Designing a nanobody against the Kosakonia OspG kinase domain-containing protein

The surface covered by this nanobody was a helical stretch and its neighbouring loops, where aromatic side chains lay among charged ones. It belonged to the OspG kinase domain-containing protein of Kosakonia. All structures and effects on binding described here were computed rather than measured.

The target sequence: MYAYKKPAQPTTPSARQEPEEEAPARKHSVLRRAFERIISPFRRRSSQAKSGAGSDAHERYRKTENLIATGSIGSVYHYDDEYVMKDYSGIVDPDRKGRLRSAMNNAAAFNRLYGAGSANVMMRKTANPLQKAVSVKLRRISGASLADILAQGNIGLAEKAVARYAKGDVATQLAKKLELAGVDHNDINLGNILYDPQTDSFSLIDFDDSHLNPPGVPLNEFMVEELVRKINYYFRTFTREVNALKQA

The starting nanobody: QVQLAESGGGLVQAGGSLRLSCAASGRTSDITAMGWFRQAPGKERDFVAGIRLADGRTYYADSVKGRFTITRDNYKNTLYLQMDSLKPEDTAVYYCKGFVEDEDPGTPSSVWGQGTLVTVSS

Computed backbone of the complex, before any changes:
Amino acid sequence: MYAYKKPAQPTTPSARQEPEEEAPARKHSVLRRAFERIISPFRRRSSQAKSGAGSDAHERYRKTENLIATGSIGSVYHYDDEYVMKDYSGIVDPDRKGRLRSAMNNAAAFNRLYGAGSANVMMRKTANPLQKAVSVKLRRISGASLADILAQGNIGLAEKAVARYAKGDVATQLAKKLELAGVDHNDINLGNILYDPQTDSFSLIDFDDSHLNPPGVPLNEFMVEELVRKINYYFRTFTREVNALKQA
Amino acid sequence: QVQLAESGGGLVQAGGSLRLSCAASGRTSDITAMGWFRQAPGKERDFVAGIRLADGRTYYADSVKGRFTITRDNYKNTLYLQMDSLKPEDTAVYYCKGFVEDEDPGTPSSVWGQGTLVTVSS
Repeated sequence: MYAYKKPAQPTTPSARQEPEEEAPARKHSVLRRAFERIISPFRRRSSQAKSGAGSDAHERYRKTENLIATGSIGSVYHYDDEYVMKDYSGIVDPDRKGRLRSAMNNAAAFNRLYGAGSANVMMRKTANPLQKAVSVKLRRISGASLADILAQGNIGLAEKAVARYAKGDVATQLAKKLELAGVDHNDINLGNILYDPQTDSFSLIDFDDSHLNPPGVPLNEFMVEELVRKINYYFRTFTREVNALKQA
Repeated sequence: QVQLAESGGGLVQAGGSLRLSCAASGRTSDITAMGWFRQAPGKERDFVAGIRLADGRTYYADSVKGRFTITRDNYKNTLYLQMDSLKPEDTAVYYCKGFVEDEDPGTPSSVWGQGTLVTVSS
């Protein structure tokens, strides 16, 4: 009998032969490594690089101790108690899509889901004064990502999240919010689903790759059904990983 | 490793018809749903029609209901969009999208075709 369907291949298909690595012998450790790369966070560093010239005060948030996350598209910093700042990598290219489009998608979707004024696109200067980069100031959404919960081994919090998922139709509720907002997320995964134990609820973040319908136009039922399937897949993955942590 | 290739676009007068095709290749047994989307100049990409492969259920955007018909030939692994009573506002690049799930428990993913241009003139 097979209570669980056996995966035909690794979770991350990345192609070729991995240089070894805990292959299948420790299924949860494979996911833990992936999550550690995604959520490898906050390493404080010395900030002794001072020179005495004036400084750009509105960029004080960009310090190592404020770094929440780093990825290929940009870095997220703590800004203050209410906001985080996502600094997109690279310069703005007005003739191409690039990071400006990602930043605009993220801010627009965020505002539709969390209220006008929850996200603001901001241009920032680079070392070349003729070139600019983009940032998005985002209202802080409470909770920890499902990926973080697993990577931290927080079984108590993980069990609360699993119990909340089991009580309700969480995927349908999240997909309904996206439907009404006209937002196709395009990047649903464990790192982009947050659980807040104080409200016992889930939230979606990180809309860089999203596609937005015109304002006021909901997603079609076909797309909503695909969102529900994808969200449920990641919750089932999360539940499986929580169970594996409990058996270790 | 699913690839999609659209064909059948072109220039047609208002009131006319076209049939678009989307040939799927590769691991086509992993496809669970397929759809057509379109992007008019200066606009975002919009849903047009979709089909679930398990039960054949079809879906249409309100703007095309009664004029467009989505079908699939499972034998040829080809998705079709029959477009009748075309209007100038149907002018767009049409894209085929496949929704893919590997065997148990595969990661959900999707794939797009390259697009085919439909121009409807009056």

Residues were numbered sequentially along each chain, without an antibody scheme. Each round made substitutions in the baseline, the best design up to that point, and was judged against it.

1. A33S/G50P/D102E/T107A changed all three of the nanobody's binding loops, the CDRs. Ala33 rested on target Phe222, Gly50 grazed it, Thr107 hydrogen-bonded to target Tyr233, and Asp102 had no regular partner. The variant ranked far lower. No reliable complex was predicted, so there were no new contacts to explain why, though proline may have strained the backbone entering CDR2.

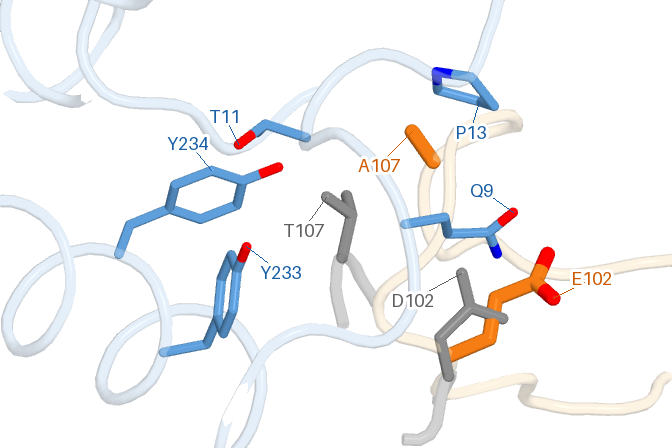
T107A and D102E laid onto the baseline pose near target Tyr233 and Tyr234, with old side chains gray, new ones orange and target residues blue. Throughout, dashed lines are the polar contacts of just the one model drawn; only those that persist from model to model count as bonds in the text.

2. E101L/P105R/T107D lay within CDR3, where Glu101 brushed target Arg229, Pro105 brushed target Tyr233, and Thr107 hydrogen-bonded to that tyrosine. The predicted effect was negative. In a shifted pose, Leu101 leaned on target Tyr233 and Asp107 on target Tyr234, while Arg105 found no lasting contact. Trading threonine's hydrogen bond for a charge beside aromatic rings may have been the cost.

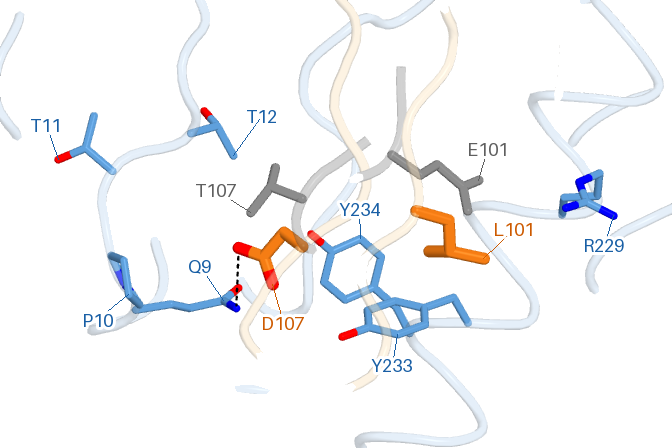
T107D and E101L with target Arg229, Tyr233 and Tyr234.

3. E101L/P105R/P108Y/S109Y repeated two of those substitutions with different companions. Binder Pro108 had rested against target Lys230 and Tyr233, and Ser109 had no regular partner. This design outperformed the start in silico and became the baseline. As the pose adjusted, Leu101 again met target Tyr233. Tyr108 spread over target Arg229, Lys230, Tyr233 and Tyr234, with a hydrogen bond to Glu226 and a backbone one to Tyr234. Binder Lys97 and Ser110 gained hydrogen bonds to target Asn186 and Lys230, respectively. Since Arg105 and Tyr109 made little contact, the broad ring and polar tip of Tyr108 seemed the likeliest help, although that substitution was not tested alone.

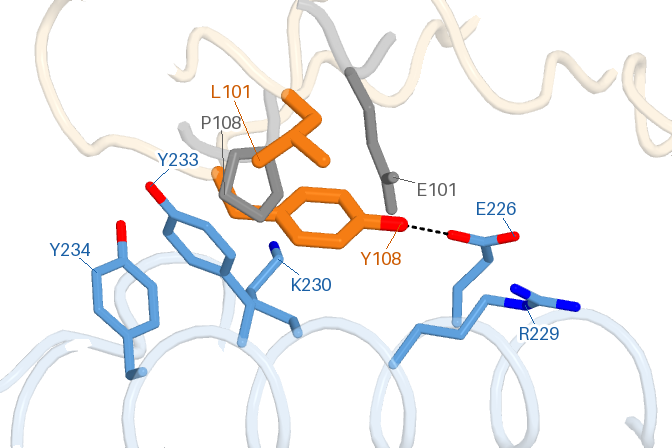
P108Y and E101L with target Glu226, Arg229, Lys230, Tyr233 and Tyr234.

4. M34Q/R52K/T107D/Y108V replaced that tyrosine along with Arg52, a CDR2 residue salt-bridged to target Glu225 and Glu226. Binder Met34 and Thr107 had only skimmed the surface. The result was inferior by the score. Lys52 kept both bridges, but Val108 lacked the tyrosine's hydrogen bonds and its contact with target Arg229. The polar links from binder Arg57 to target Glu221, Lys97 to Asn186, and Ser110 to Lys230 also vanished, suggesting that the altered side chains seated the nanobody less well.

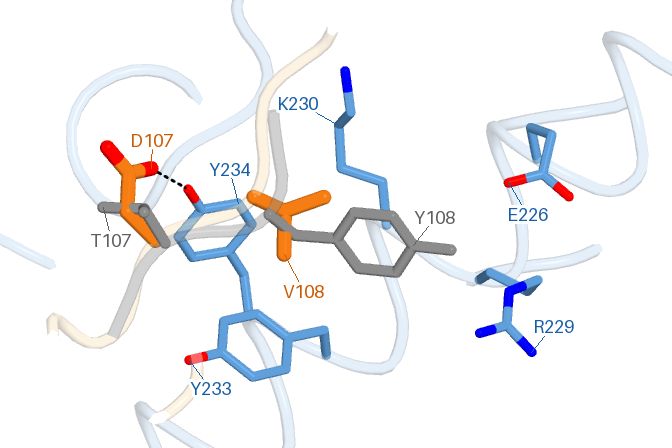
Y108V and T107D with target Glu226, Arg229, Lys230, Tyr233 and Tyr234.

5. R52K/T107Y/Y108H revisited the binder's bridging arginine, peripheral threonine and broadly engaged tyrosine. It underperformed heavily in silico. Tyr107 stayed peripheral, and His108 kept the backbone bond to target Tyr234 but lost Glu226 and Arg229. Binder Arg57 and Ser110 again lost their links to target Glu221 and Lys230. The smaller ring may have lacked reach, though Lys52 or Tyr107 could have shared the blame.

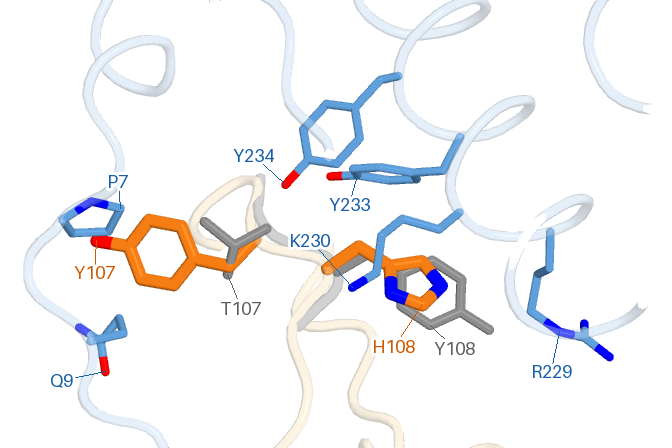
Y108H and T107Y near target Lys230, Tyr233 and Tyr234, with the baseline laid onto the new pose.

6. R57G/Y59W/F99Y/S110P altered residues across the interface. Arg57 had bridged target Glu221 and Glu225, Tyr59 and Phe99 had flanked target Phe222, and Ser110 had hydrogen-bonded to target Lys230. The variant was expected to be a much weaker binder. It could not be placed with confidence, plausibly in part because glycine and proline cannot supply those polar side-chain interactions.

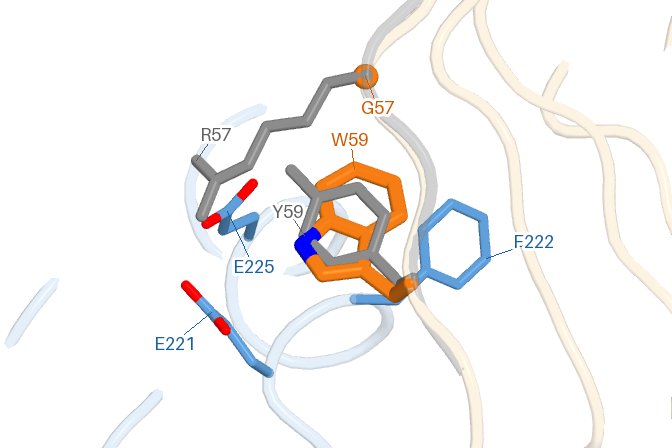
Y59W and R57G laid onto the baseline pose beside target Glu221, Phe222 and Glu225.

7. T32Y/G50F/Y59W/D102M introduced larger side chains. Binder Thr32, Gly50 and Asp102 had made only glancing contacts, whereas Tyr59 lay against target Glu221 and Phe222 and hydrogen-bonded to Glu225. The predicted effect was strongly negative. No dependable pose emerged, so crowding around target Phe222 remained only a possible explanation.

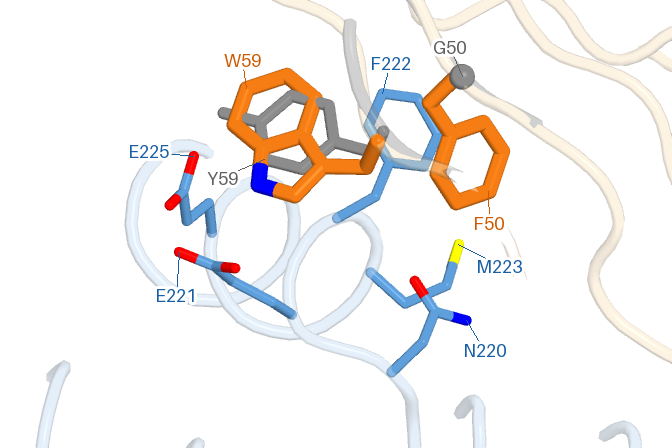
Y59W and G50F laid onto the baseline pose around target Glu221, Phe222 and Glu225.

8. G35V/I51L/A54S changed CDR1 and CDR2, where Gly35 and Ile51 had scarcely reached target Phe222 and Ala54 had no consistent contact. The design ranked higher, and all three substitutions were carried forward. Val35 now pressed on target Phe222, while Leu51 and Ser54 remained marginal. The nanobody resettled, bringing its Phe47 onto target Met223, Arg52 onto Phe222, and Tyr59 onto Asn220. In exchange, Ala33 eased off target Phe222 and Tyr59 left target Glu225. Valine probably supplied a compact hydrophobic surface where glycine had offered none, though its share was not isolated.

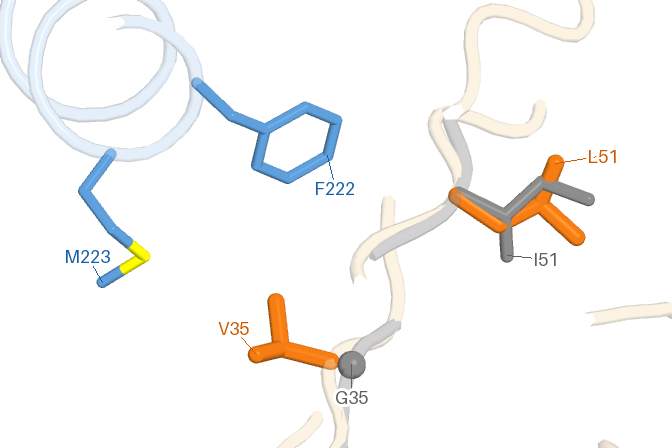
G35V and I51L near target Phe222 and Met223, with the previous baseline laid onto the new pose.

9. G50L/R57E/G106N/T107Y involved CDR2 and CDR3. Gly50 had bordered target Phe222, Arg57 had paired with target Glu221 and Glu225, and Gly106 and Thr107 had grazed target Tyr233 and Tyr234. By the score, the variant was far inferior. Its placement was uncertain, but an acid facing two acids could have been repelled, and leucine may have crowded the phenylalanine.

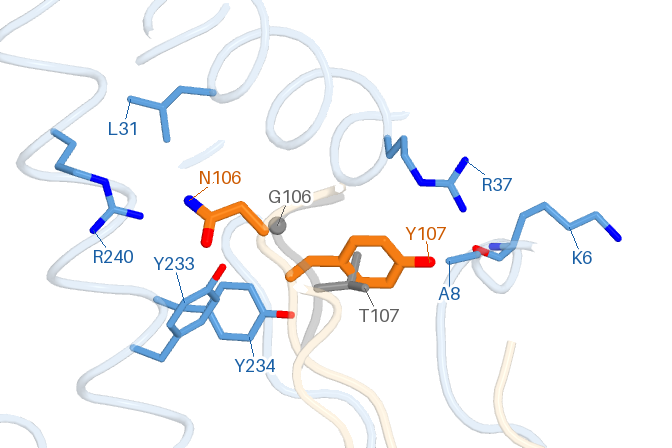
G106N and T107Y laid onto the baseline pose near target Tyr233 and Tyr234.

10. G50Y/Y59I/R105V/Y109F replaced the same glycine and also Tyr59, which covered target Asn220, Glu221 and Phe222. Binder Arg105 and Tyr109 had little or no contact. This combination ranked much lower and gave no trustworthy pose. Proline, phenylalanine, leucine and tyrosine at binder position 50 had now all accompanied that result, suggesting a need for glycine's size or flexibility, although other substitutions were always present.

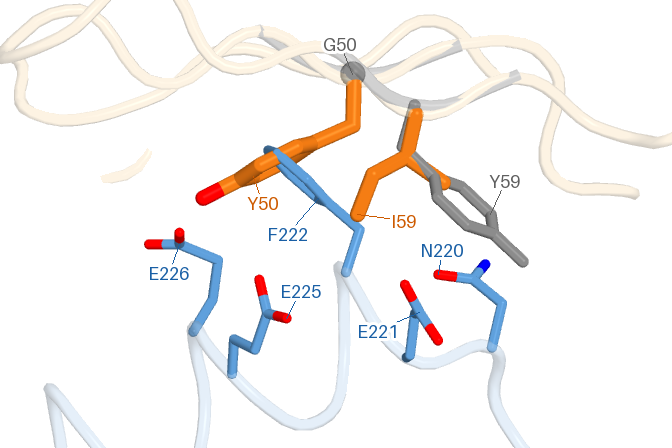
Y59I and G50Y laid onto the baseline pose beside target Asn220, Glu221 and Phe222.

11. A33S/V35G/L51I/R52K centred on target Phe222, which binder Val35 and Arg52 pressed against and Ala33 and Leu51 only brushed. Much weaker binding was predicted. Ser33 gained a hydrogen bond to target Glu226 and Lys52 retained both salt bridges, but Gly35 lost contact and binder Phe47 left target Met223. The added polar contact apparently could not offset the other changes, including the loss of valine's packing.

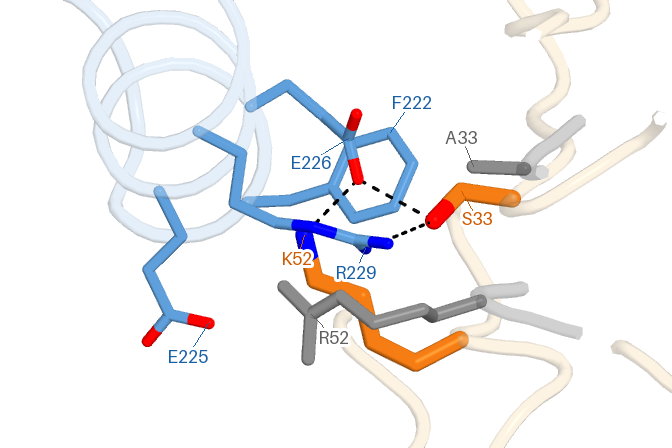
R52K and A33S with target Phe222, Glu225, Glu226 and Arg229.

12. S54A/R57F/Y108K/S110H reached both ends of the helical patch. Ser54 had skimmed target Arg229, Arg57 had bridged target Glu221 and Glu225, Tyr108 had lain on the target's tyrosine pair, and Ser110 had bonded to target Lys230. The design underperformed badly in silico, with no reliable pose. Phenylalanine cannot form salt bridges, and Lys108 might have been repelled by target Lys230.

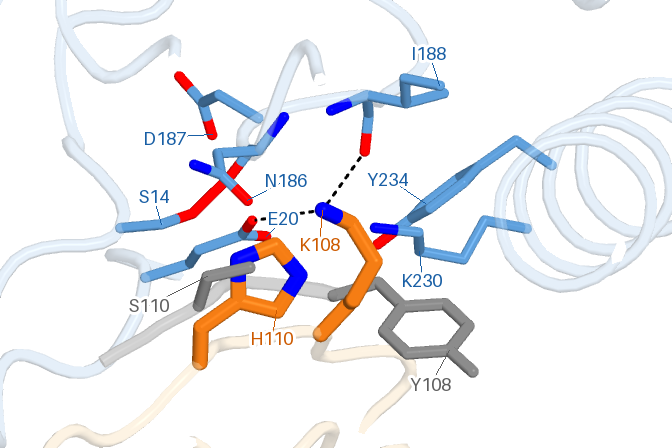
Y108K and S110H with target Asn186, Lys230 and Tyr234.

13. V35G/R52K/E103P changed one residue in each loop. Val35 and Arg52 had contacted target Phe222, and Glu103 had lightly touched target Tyr233. The predicted effect was large and negative. Gly35 and Pro103 made no stable contact, and binder Phe47, Tyr59 and Ser110 let go of target Met223, Asn220 and Lys230, respectively. The resemblance to round 11 supported a seating role for valine, but both variants also carried Lys52.

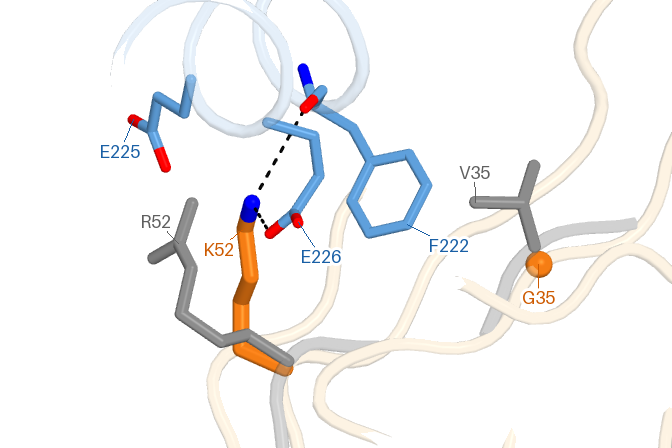
R52K and V35G near target Phe222, Glu225 and Glu226, with the baseline laid onto the new pose.

14. L51I/R52K/S54A made conservative changes in CDR2. Leu51 and Ser54 had been marginal, while Arg52 bridged target Glu225 and Glu226 and lay against Phe222 and Arg229. The variant ranked far below the baseline. Lys52 kept the bridges and even hydrogen-bonded to the backbone of target Phe222, but it left Arg229, and binder Arg57 lost its bridge to target Glu221. These contacts did not readily explain so large a drop. Arginine's flat, branched end may have offered a fit that charge alone could not.

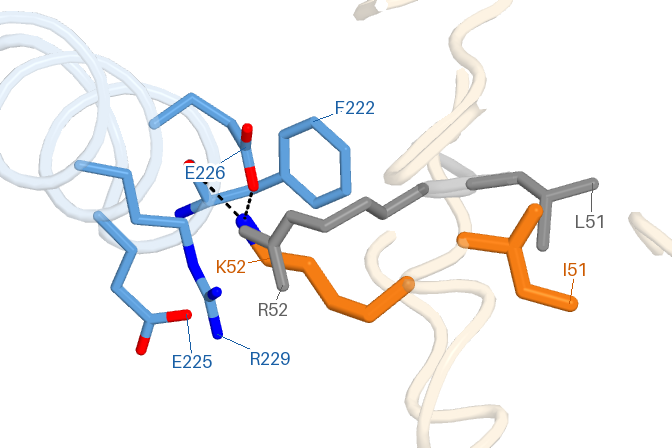
R52K and L51I with target Phe222, Glu225, Glu226 and Arg229.

15. D55L/R57E/F99I/Y109M reversed the charge of Arg57, partner to target Glu221 and Glu225, and replaced Phe99, which sat on target Met223 and Glu226. Binder Asp55 and Tyr109 had been at the fringe. The design was markedly inferior by the score. In the shifted pose, Leu55 and Glu57 had no steady partners, Ile99 retained only target Glu226, and Met109 met target Glu20. Charge repulsion and reduced hydrophobic cover probably both contributed.

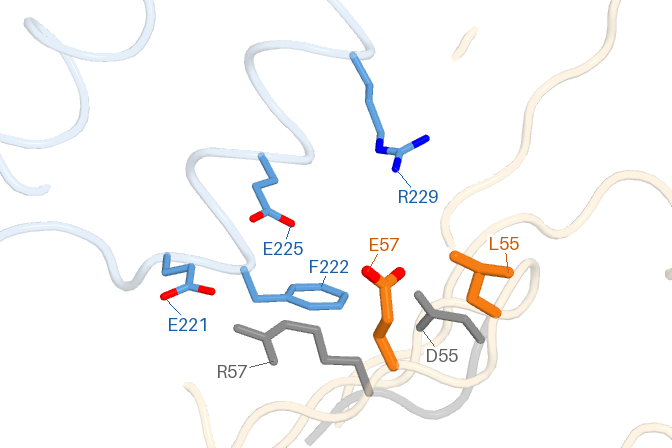
R57E and D55L with target Glu221, Phe222, Glu225 and Arg229.

16. R27H/R52K/Y108W/S110R spanned all three loops. Arg27 had no regular contact, Arg52 held target Glu225 and Glu226, and Tyr108 and Ser110 both engaged target Lys230. A far weaker binder was expected, and no convincing complex emerged. Tryptophan's bulk, a positive charge near the target lysine, or the recurring Lys52 could each have played a part.

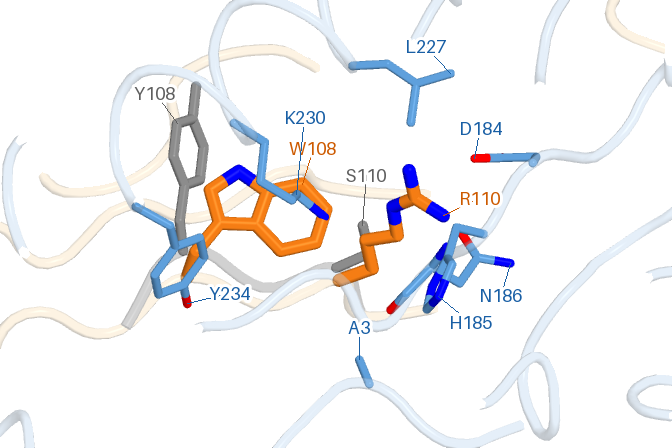
Y108W and S110R laid onto the baseline pose near target Asn186, Lys230 and Tyr234.

The best design overall came from round 8 and combined G35V/I51L/A54S with E101L/P105R/P108Y/S109Y from round 3. It ranked far higher than the start, and its interface was predicted with confidence.

The final sequence: QVQLAESGGGLVQAGGSLRLSCAASGRTSDITAMVWFRQAPGKERDFVAGLRLSDGRTYYADSVKGRFTITRDNYKNTLYLQMDSLKPEDTAVYYCKGFVLDEDRGTYYSVWGQGTLVTVSS

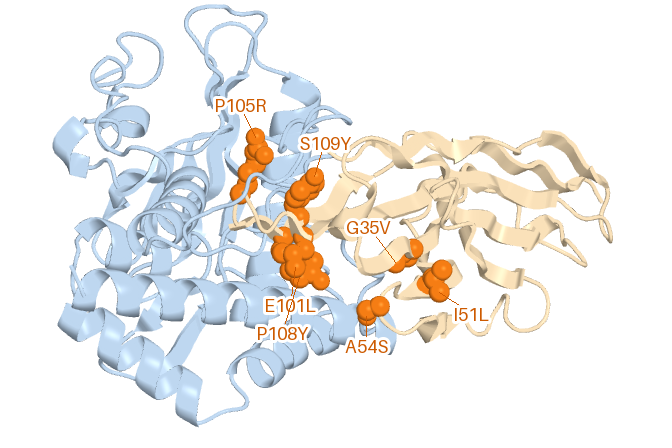
The whole final complex, with the target pale blue, the binder pale orange and side chains that differ from the start as orange spheres.

The predictions favored a close hydrophobic fit around target Phe222 and Met223, supplied by a compact Val35 and the binder's aromatic Phe37, Phe47, Tyr59 and Phe99. They favored arginines at binder positions 52 and 57, facing target Glu221, Glu225 and Glu226. Farther along the helix, they favored Leu101 on target Tyr233, a tyrosine at 108 spanning target Lys230, Tyr233 and Tyr234, and a small, polar Ser110 bonding to that lysine. In the neighbouring loops, binder Lys97 engaged target Asp184 and Asn186, while framework Arg45 and Trp112 rested on target His211.

Because substitutions always came in groups, each positional lesson remained an inference. Within that limit, the predictions argued against replacing the binder's Gly50, returning Val35 to glycine, removing or reversing the charge of Arg57, exchanging Tyr108 or Ser110, or treating lysine as an equivalent of Arg52.